The target is an expansin-like EG45 domain-containing protein.

Target sequence: MSKPSSLHLLPWLPTFFLFAHLFHASLADLGTASQYSPPYTPTECYGSDATQFPSSNFFAAAGEGIWDNGAACGRQYLISCINSILPRACKHGETIQIKIVDRAQTALSKPIKEGTTMVLSNAALAAIADPNAPSLNIDFRQV

Starting nanobody, numbered sequentially along the chain: DVQLQASGGGSVQAGGSLRLSCVASQNVSDFDLVGWYRQVPGSQRERVALIANEFIEYAGSVEGRFTISRDNAKNSIYLQMNNLKPEDSAVYYCRAQLDGIYWGQGTQVTVSS

In silico complex, binder last:
Amino acid sequence: MSKPSSLHLLPWLPTFFLFAHLFHASLADLGTASQYSPPYTPTECYGSDATQFPSSNFFAAAGEGIWDNGAACGRQYLISCINSILPRACKHGETIQIKIVDRAQTALSKPIKEGTTMVLSNAALAAIADPNAPSLNIDFRQV
Amino acid sequence: DVQLQASGGGSVQAGGSLRLSCVASQNVSDFDLVGWYRQVPGSQRERVALIANEFIEYAGSVEGRFTISRDNAKNSIYLQMNNLKPEDSAVYYCRAQLDGIYWGQGTQVTVSS
Repeated sequence: MSKPSSLHLLPWLPTFFLFAHLFHASLADLGTASQYSPPYTPTECYGSDATQFPSSNFFAAAGEGIWDNGAACGRQYLISCINSILPRACKHGETIQIKIVDRAQTALSKPIKEGTTMVLSNAALAAIADPNAPSLNIDFRQV
Repeated sequence: DVQLQASGGGSVQAGGSLRLSCVASQNVSDFDLVGWYRQVPGSQRERVALIANEFIEYAGSVEGRFTISRDNAKNSIYLQMNNLKPEDSAVYYCRAQLDGIYWGQGTQVTVSS
């Protein structure tokens, strides 16, 4: 008589899915960035209120992938440049903290390429890369 | 206008420990991002450790051996370096982000075999 094997599988399935979900959620995110130039107001998050911009001028407009129905406003990320189509564009090792202040769908911050993760202020892009880079591959992590 | 003063470098044998200190001219709690970088002659500076709010990240080569911390009462950022290896030899710099990026002066760490 074979033992019912179904009893051994049920206790493991919920634990395995929960464990795998936690491991996956700990991984660093990969994305893309471009830049936009002044004027930086009005923004989708704050309208004409430039006092919401970080004093570093390290800010970005969220692409649709991270916009999260406006919940992205005020979120902060650590970002670094991985590479670019422009050779040697990255300032390797340089990491900055940026604040989301806008949605990348506005006329000011709309990227040329759809699916861009975020569109950086000129100051933010220049802190991590050659300012002539048309786009970057970045890693990013919410903090 | 932000000033950072790094110290605590020196020479140690492999397996030894050093503690680097970086004293800031402002409250270290005001900085968006603080960290330590290192540079070997002929190479670019590389990230070693960062603090952003309550999140801490380490370079893979130092994780488990180095600990970054800050002490708001002393306006200081620390790097505790344990189990040092010859490849850890470099000039170490503290760095802070506030209304721009600020660097401390380097402090030399030399680890002999």

All structures and changes in binding described here are computed predictions, not laboratory measurements.

## Design 1: F55R+R95H

What happens when the binder gains an arginine in CDR2 and gives one up in CDR3? Its Phe55 rests against target Val143, while its Arg95 forms a salt bridge with target Glu94 and a hydrogen bond to the Thr95 backbone.

Predicted affinity is higher, and this becomes the current lead. Arg55 lies against target Arg141 and Val143, whereas His95 only grazes Thr95. The wider contact at 55 may outweigh the lost salt bridge and a close approach between binder Arg47 and the like-charged Arg141, but neither edit is tested alone.

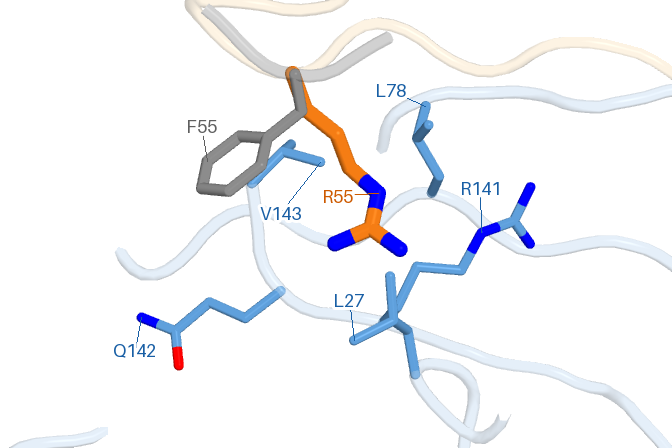
F55R near target Arg141, Gln142 and Val143, with the old side chain gray, the new one orange and target residues blue. Dashes in these pictures mark polar contacts in a single prediction; the text counts only contacts that most of the models share.

## Design 2: D32E+L50M+G100P

How does one edit in each binding loop fare? Binder Asp32 brushes target Ser56 and Gln97, Leu50 sits against target Thr95, and Gly100 just reaches Ser56.

Predicted binding is sharply reduced, so the current lead stays. No reliable pose emerges, leaving no contacts to show which edit is responsible.

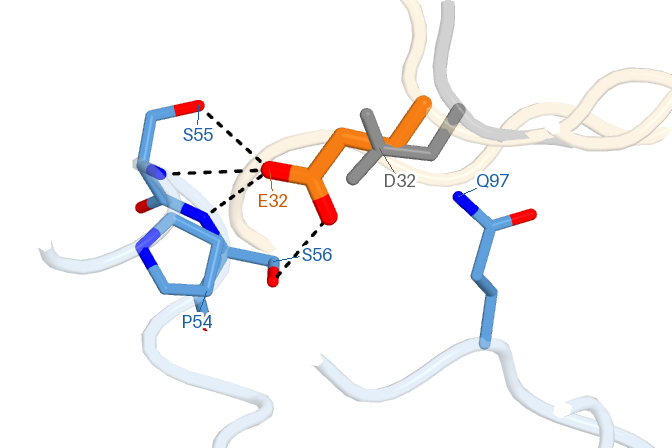
D32E beside target Pro54, Ser55, Ser56 and Gln97.

## Design 3: D32E+L50M

What if Gly100 is left alone? These edits lengthen binder Asp32, near target Ser56 and Gln97, and replace the branched Leu50 on target Thr95.

This design is predicted to bind much more weakly and is dropped. Glu32 lightly touches target Pro54, Ser56 and Gln97, and Met50 still meets Thr95. Such similar contacts do not explain the loss, although flexible methionine may fit less snugly than leucine.

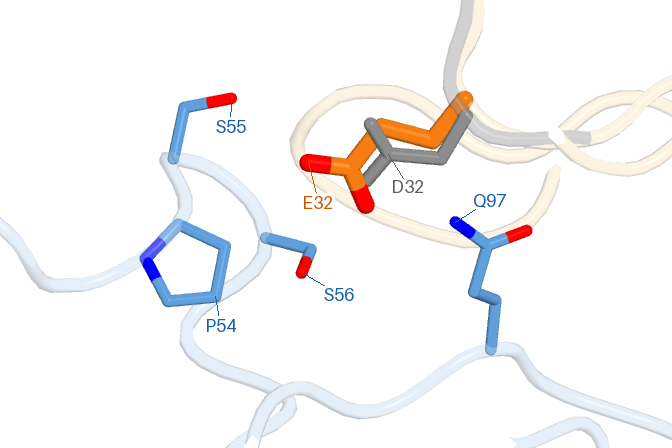
D32E with target Pro54 to Ser56 and Gln97.

## Design 4: D32E+G100P

And if Leu50 is the one retained? The replaced binder residues, Asp32 and Gly100, both skim target Ser56, and Asp32 also skims target Gln97.

Predicted affinity is far lower than for the current lead, and the binder cannot be placed with confidence. Even edits at lightly touching positions can matter, and Met50 cannot account for every loss so far.

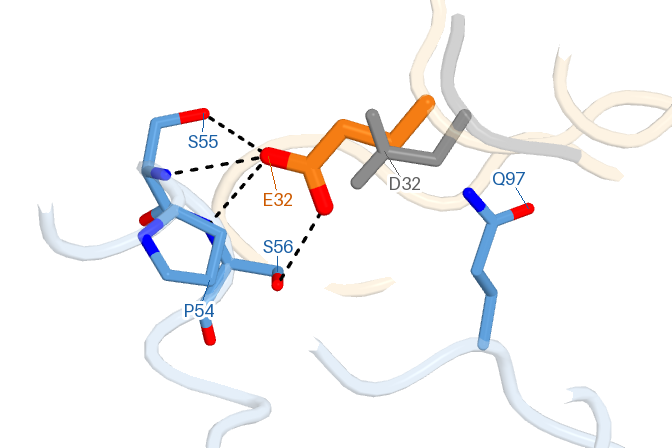
Target Ser55, Ser56 and Gln97 around D32E.

## Design 5: L50M+H95R+G100P

What does returning arginine to position 95 do alongside the methionine and proline? In the current lead, Leu50 rests on target Thr95, His95 grazes it, and Gly100 grazes target Ser56.

The combination is expected to reduce affinity greatly and is not kept. Arg95 regains its bonds to target Glu94 and Thr95, but Met50 shifts to target Leu78 and Pro100 finds no lasting partner. Binder Gln97 gains contact with target Ile96, while binder Tyr37 loses its hydrogen bond to Gly93 and binder Asp99 stops packing against Ser55. The salt bridge apparently cannot offset the other changes.

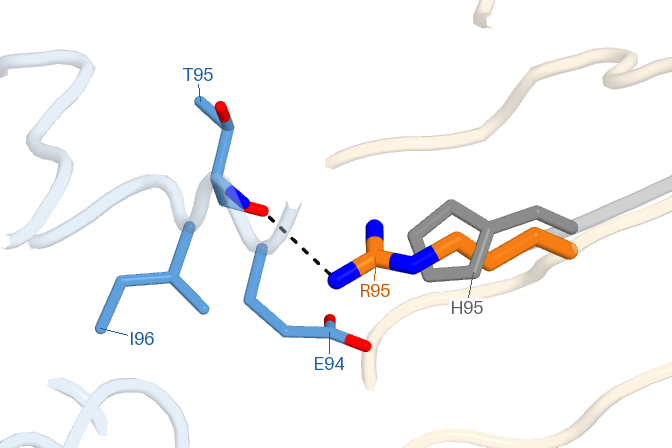
H95R next to target Glu94, Thr95 and Ile96.

## Design 6: N53F+R55Q+Q97R

What comes of editing both the CDR2 and CDR3 contacts? Binder Asn53 and Arg55 lean on target Val143, with Arg55 also meeting Arg141. Binder Gln97 lies against target Phe58 and Gln97 and hydrogen-bonds to the latter's backbone.

Predicted binding is greatly reduced, with no dependable pose. Arginine may be unable to reproduce glutamine's bond to the backbone, though the CDR2 edits could also contribute.

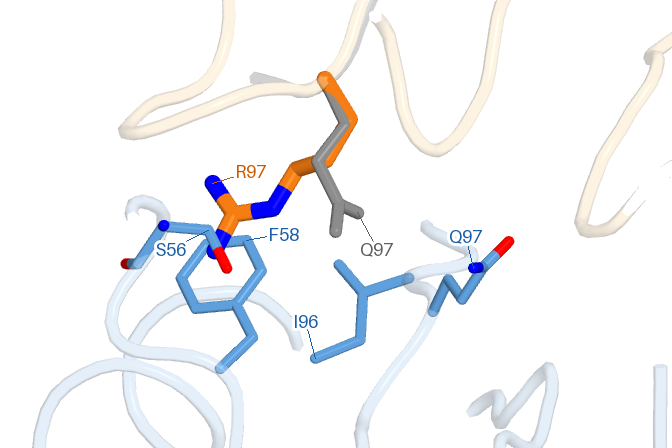
Q97R laid onto the earlier design's pose, near target Phe58, Ile96 and Gln97.

## Design 7: L50M+G100P

How do the methionine and proline behave as a pair? They replace binder Leu50, against target Thr95, and Gly100, in faint contact with target Ser56.

The pair is predicted to bind far more weakly than the current lead, and its placement is uncertain. Every pairing drawn from D32E, L50M and G100P has now fared badly, so no single edit explains all the losses.

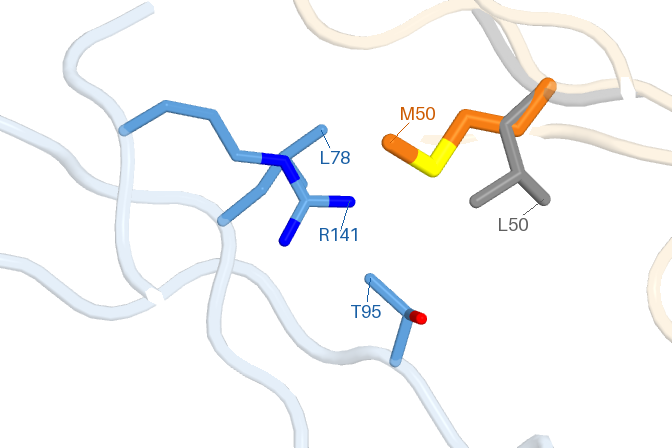
L50M laid onto the earlier design's pose, with target Leu78, Thr95 and Arg141.

## Design 8: A52F+L98F

What is the effect of adding aromatic rings? Binder Ala52 nestles against target Leu78 and Val143, and binder Leu98 shares a backbone-to-backbone hydrogen bond with target Ser56.

Predicted affinity is much lower, and no trustworthy complex forms in the prediction. A ring may overfill the space that suits alanine's methyl group, but its effect cannot be separated from that of L98F.

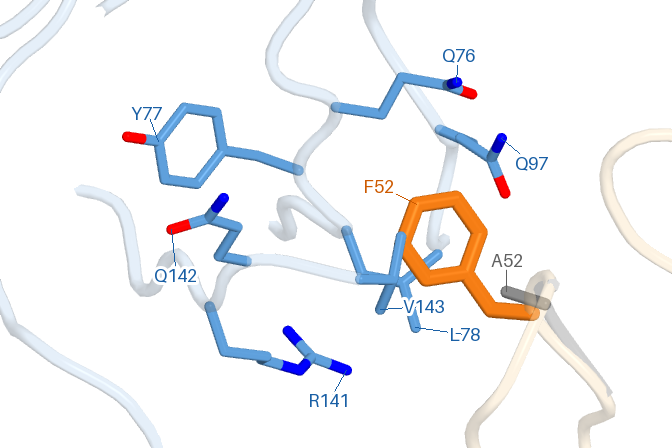
A52F laid onto the earlier design's pose, among target Gln76, Leu78, Arg141 and Val143.

## Design 9: G100D+I101V

How does CDR3 respond to an added acid and a shorter hydrophobic side chain? Binder Gly100 lightly touches target Ser56, and Ile101 lies against target Phe58.

These edits are expected to reduce affinity substantially, and the pose is unresolved. Valine may cover Phe58 less well, or aspartate may be costly to bury near that nonpolar ring.

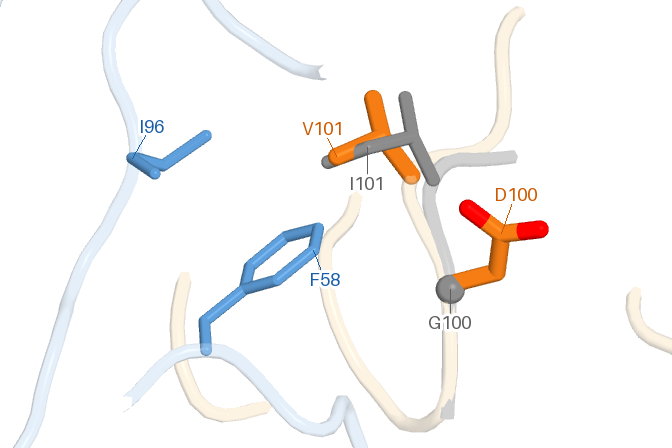
G100D+I101V with target Phe58 and Ile96.

## Design 10: R55E+D99S

What if the charge at 55 is reversed and the one at 99 removed? Binder Arg55 contacts target Arg141 and Val143, while Asp99 rests on target Ser55.

Predicted binding is reduced, and the current lead stands. Glu55 keeps Val143 but forms no salt bridge with Arg141, and Ser99 only brushes target Ser55 and Ser56. Binder Arg47 is no longer close to Arg141, but binder Leu33 loses target Ile96. Lost packing may count for more here than better-matched charges.

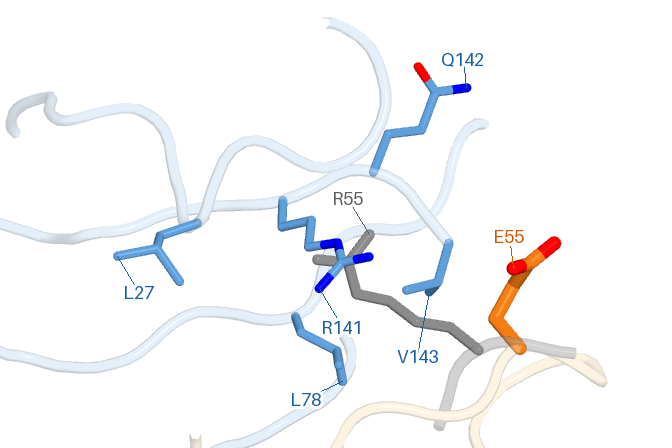
R55E near target Arg141, Gln142 and Val143.

## Design 11: D32E+E54D+H95R

What happens when Arg95 returns together with two swaps between acids? Binder Asp32 skims target Ser56 and Gln97, Glu54 has no stable target contact, and His95 just reaches target Thr95.

This design is predicted to bind more tightly and becomes the current lead. Arg95 restores the salt bridge to target Glu94 and the bond to the Thr95 backbone, while Glu32 also brushes target Pro54 and Gln76. Target Gln97 gains packing from binder Leu33 and a hydrogen bond from binder Asn53, although binder Tyr37 loses its bond to Gly93. Arg95 is a plausible contributor, but design 5 shows that it is no guarantee.

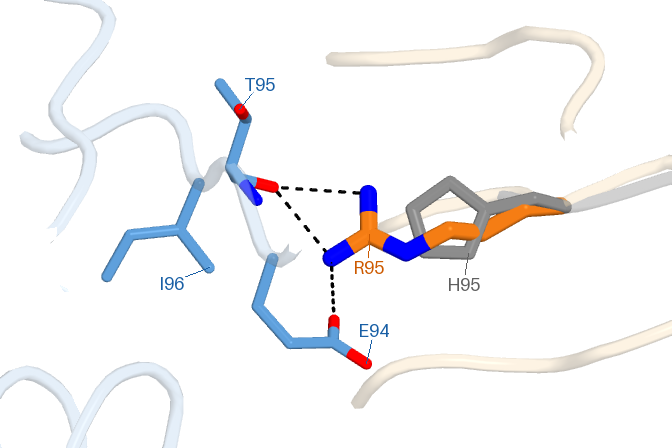
H95R facing target Glu94, Thr95 and Ile96.

## Design 12: V34I+G100P

How does proline fare in this background, paired with a larger residue at 34? Binder Val34 makes no persistent contact with the target, and Gly100 grazes target Ser56.

Predicted binding is improved, and both edits pass into the current lead. Pro100 sits against target Ser56 and Phe58, and binder Glu32 now hydrogen-bonds to Ser56 and to the backbones of Ser55 and Ser56. Binder Leu33 and Gln44 stop packing against target Gln97 and His92 respectively, and Leu98 loses a backbone bond to Ser55.

Proline may stiffen CDR3 in a useful shape. Since earlier designs containing it fare poorly, any benefit seems to depend on the surrounding residues, possibly including Ile34.

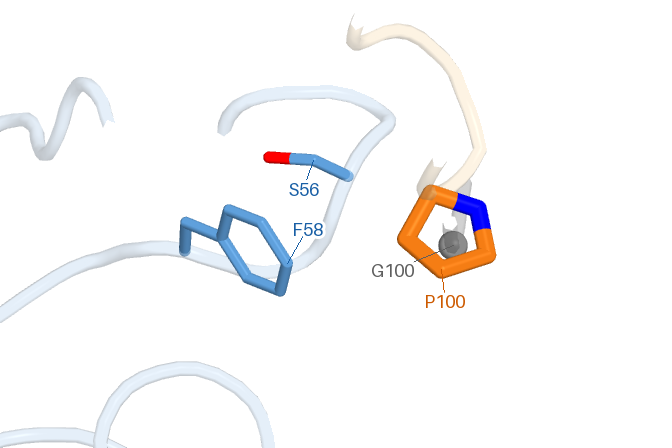
G100P beside target Ser56 and Phe58.

## Design 13: E57Q+Q97N+L98M

What do three chemically conservative edits do? Binder Glu57 lies on target Leu78 and forms a salt bridge with Arg141. Binder Gln97 contacts target Ser56, Phe58 and Gln97, bonding to the backbone of the last, and Leu98 bonds backbone to backbone with Ser56.

Predicted affinity is far lower, with no reliable pose. Gln57 lacks the charge for a salt bridge, and Asn97 may be too short to reach the backbone; either could explain the loss.

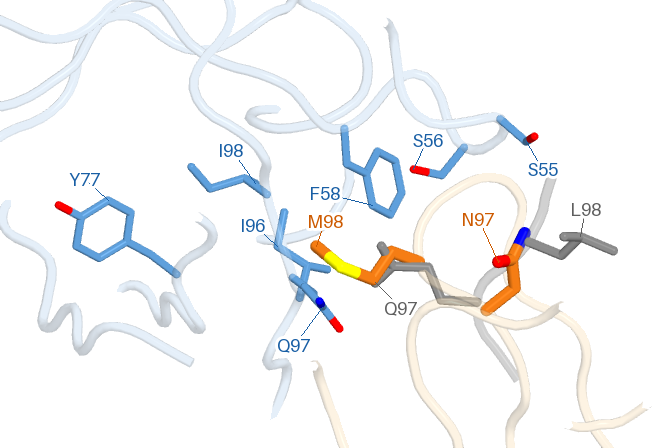
Q97N+L98M laid onto the earlier design's pose, near target Ser56, Phe58 and Gln97.

## Design 14: L98K+P100W+I101S

What follows from a broader change to CDR3? Binder Leu98 bonds to the backbone of target Ser56, Pro100 meets Ser56 and Phe58, and Ile101 also covers Phe58.

The design is predicted to bind much more weakly, and its position on the target is unclear. Serine probably gives up hydrophobic cover of Phe58, while tryptophan may crowd the site.

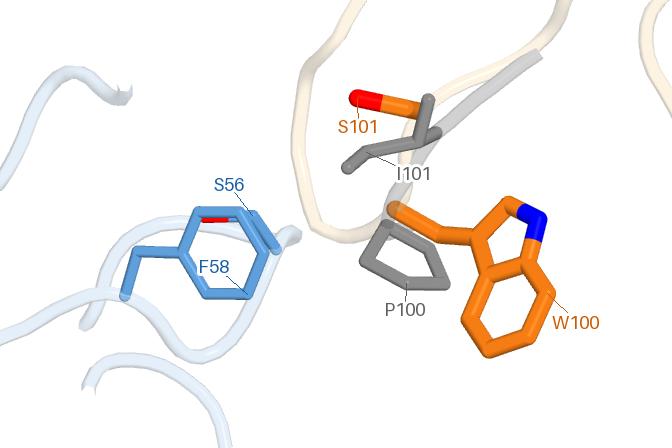
P100W+I101S laid onto the earlier design's pose, with target Ser56 and Phe58.

## Design 15: Q97S+L98I

What if position 97 shrinks and its neighbor branches closer to the backbone? Binder Gln97 spans target Ser56, Phe58 and Gln97, while Leu98 holds Ser56 through the main chain.

Predicted binding is strongly reduced, and no convincing pose is found. Serine likely falls short of glutamine's contacts, and isoleucine could distort the backbone pairing, though neither effect is isolated.

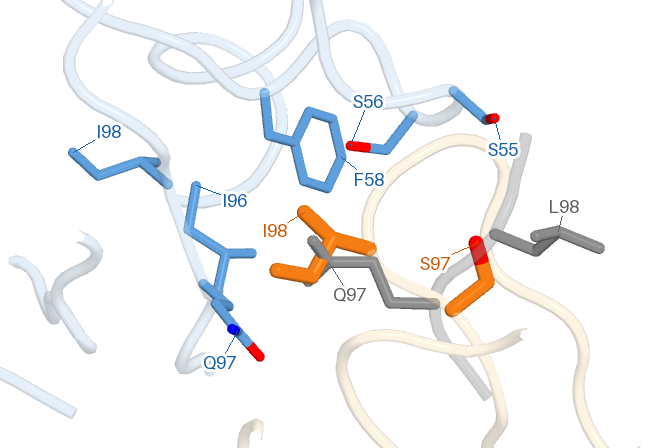
Q97S+L98I laid onto the earlier design's pose, by target Ser56, Phe58 and Gln97.

## Design 16: L50V+D99E

How much does a carbon fewer at 50 and one more at 99 matter? Binder Leu50 rests against target Thr95, and Asp99 now only brushes target Ser55 and Ser56.

The pair is expected to reduce affinity markedly, and the binder has no well-defined placement. Valine may not reach Thr95. A preference for leucine's shape would also fit the methionine designs, but D99E may share responsibility.

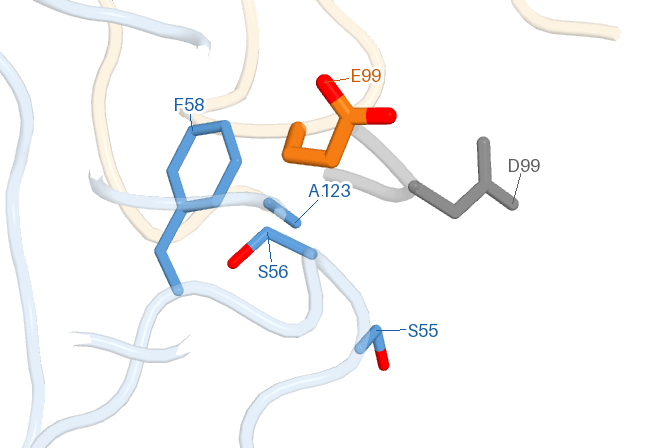
D99E near target Ser55, Ser56 and Phe58.

## Design 17: E57F+P100R

What results from an aromatic ring at 57 and a positive charge at 100? Binder Glu57 pairs with target Arg141 and touches Leu78, while Pro100 lies against target Ser56 and Phe58.

Predicted affinity is much lower, so the current lead remains. Phe57 contacts target Leu78, Arg141 and Val143 but cannot form the salt bridge, and Arg100 has no stable partner. Binder Leu33 loses its backbone bond to target Gln97, and binder Gln97 leaves Ser56. New contacts from binder Gln44 to His92 and binder Arg47 to Thr95 apparently do not compensate.

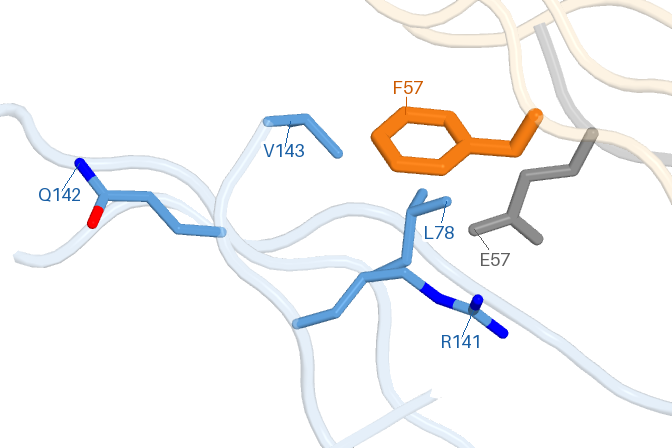
E57F among target Leu78, Arg141 and Val143.

## The resulting binder

Which design is best overall? It is design 12, which differs from the start by D32E+V34I+E54D+F55R+G100P. It is predicted to bind far more tightly than the starting nanobody, with a confidently modelled interface.

Final sequence: DVQLQASGGGSVQAGGSLRLSCVASQNVSDFELIGWYRQVPGSQRERVALIANDRIEYAGSVEGRFTISRDNAKNSIYLQMNNLKPEDSAVYYCRAQLDPIYWGQGTQVTVSS

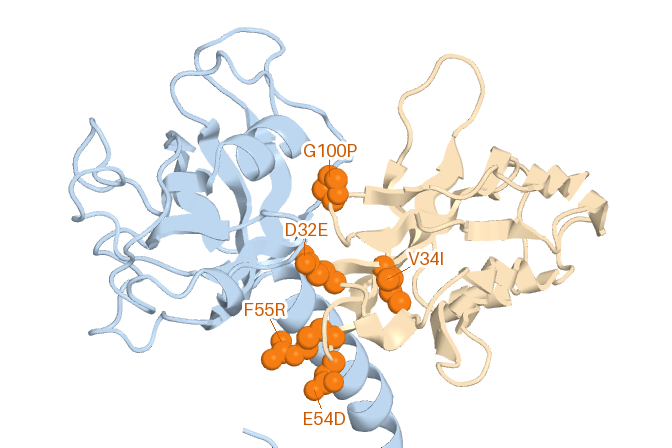
The final complex, with the target pale blue, the binder pale orange and side chains that differ from the start as orange spheres.

What does this target want from a binder? The predictions favor complementary charges, with binder Glu57 opposite Arg141 and binder Arg95 opposite Glu94. They also favor hydrogen bonds to the target's backbone: from Glu32 and the Leu98 main chain to the loop around Ser56, from a full-length glutamine at 97 to target Gln97, and from Arg55 to target Gln142. Modest nonpolar side chains supply packing, with binder Leu33, Leu50 and Ala52 over the target patch of Leu78, Thr95, Ile96 and Val143, and binder Pro100 and Ile101 on Phe58.

The predictions disfavor designs that replace binder Leu50, Gln97 or Leu98, enlarge Ala52, shrink Ile101 or neutralize Glu57, although all this evidence comes from combined edits. Context matters too: Glu32 and Pro100 appear together both in designs with far lower predicted affinity and in the best one.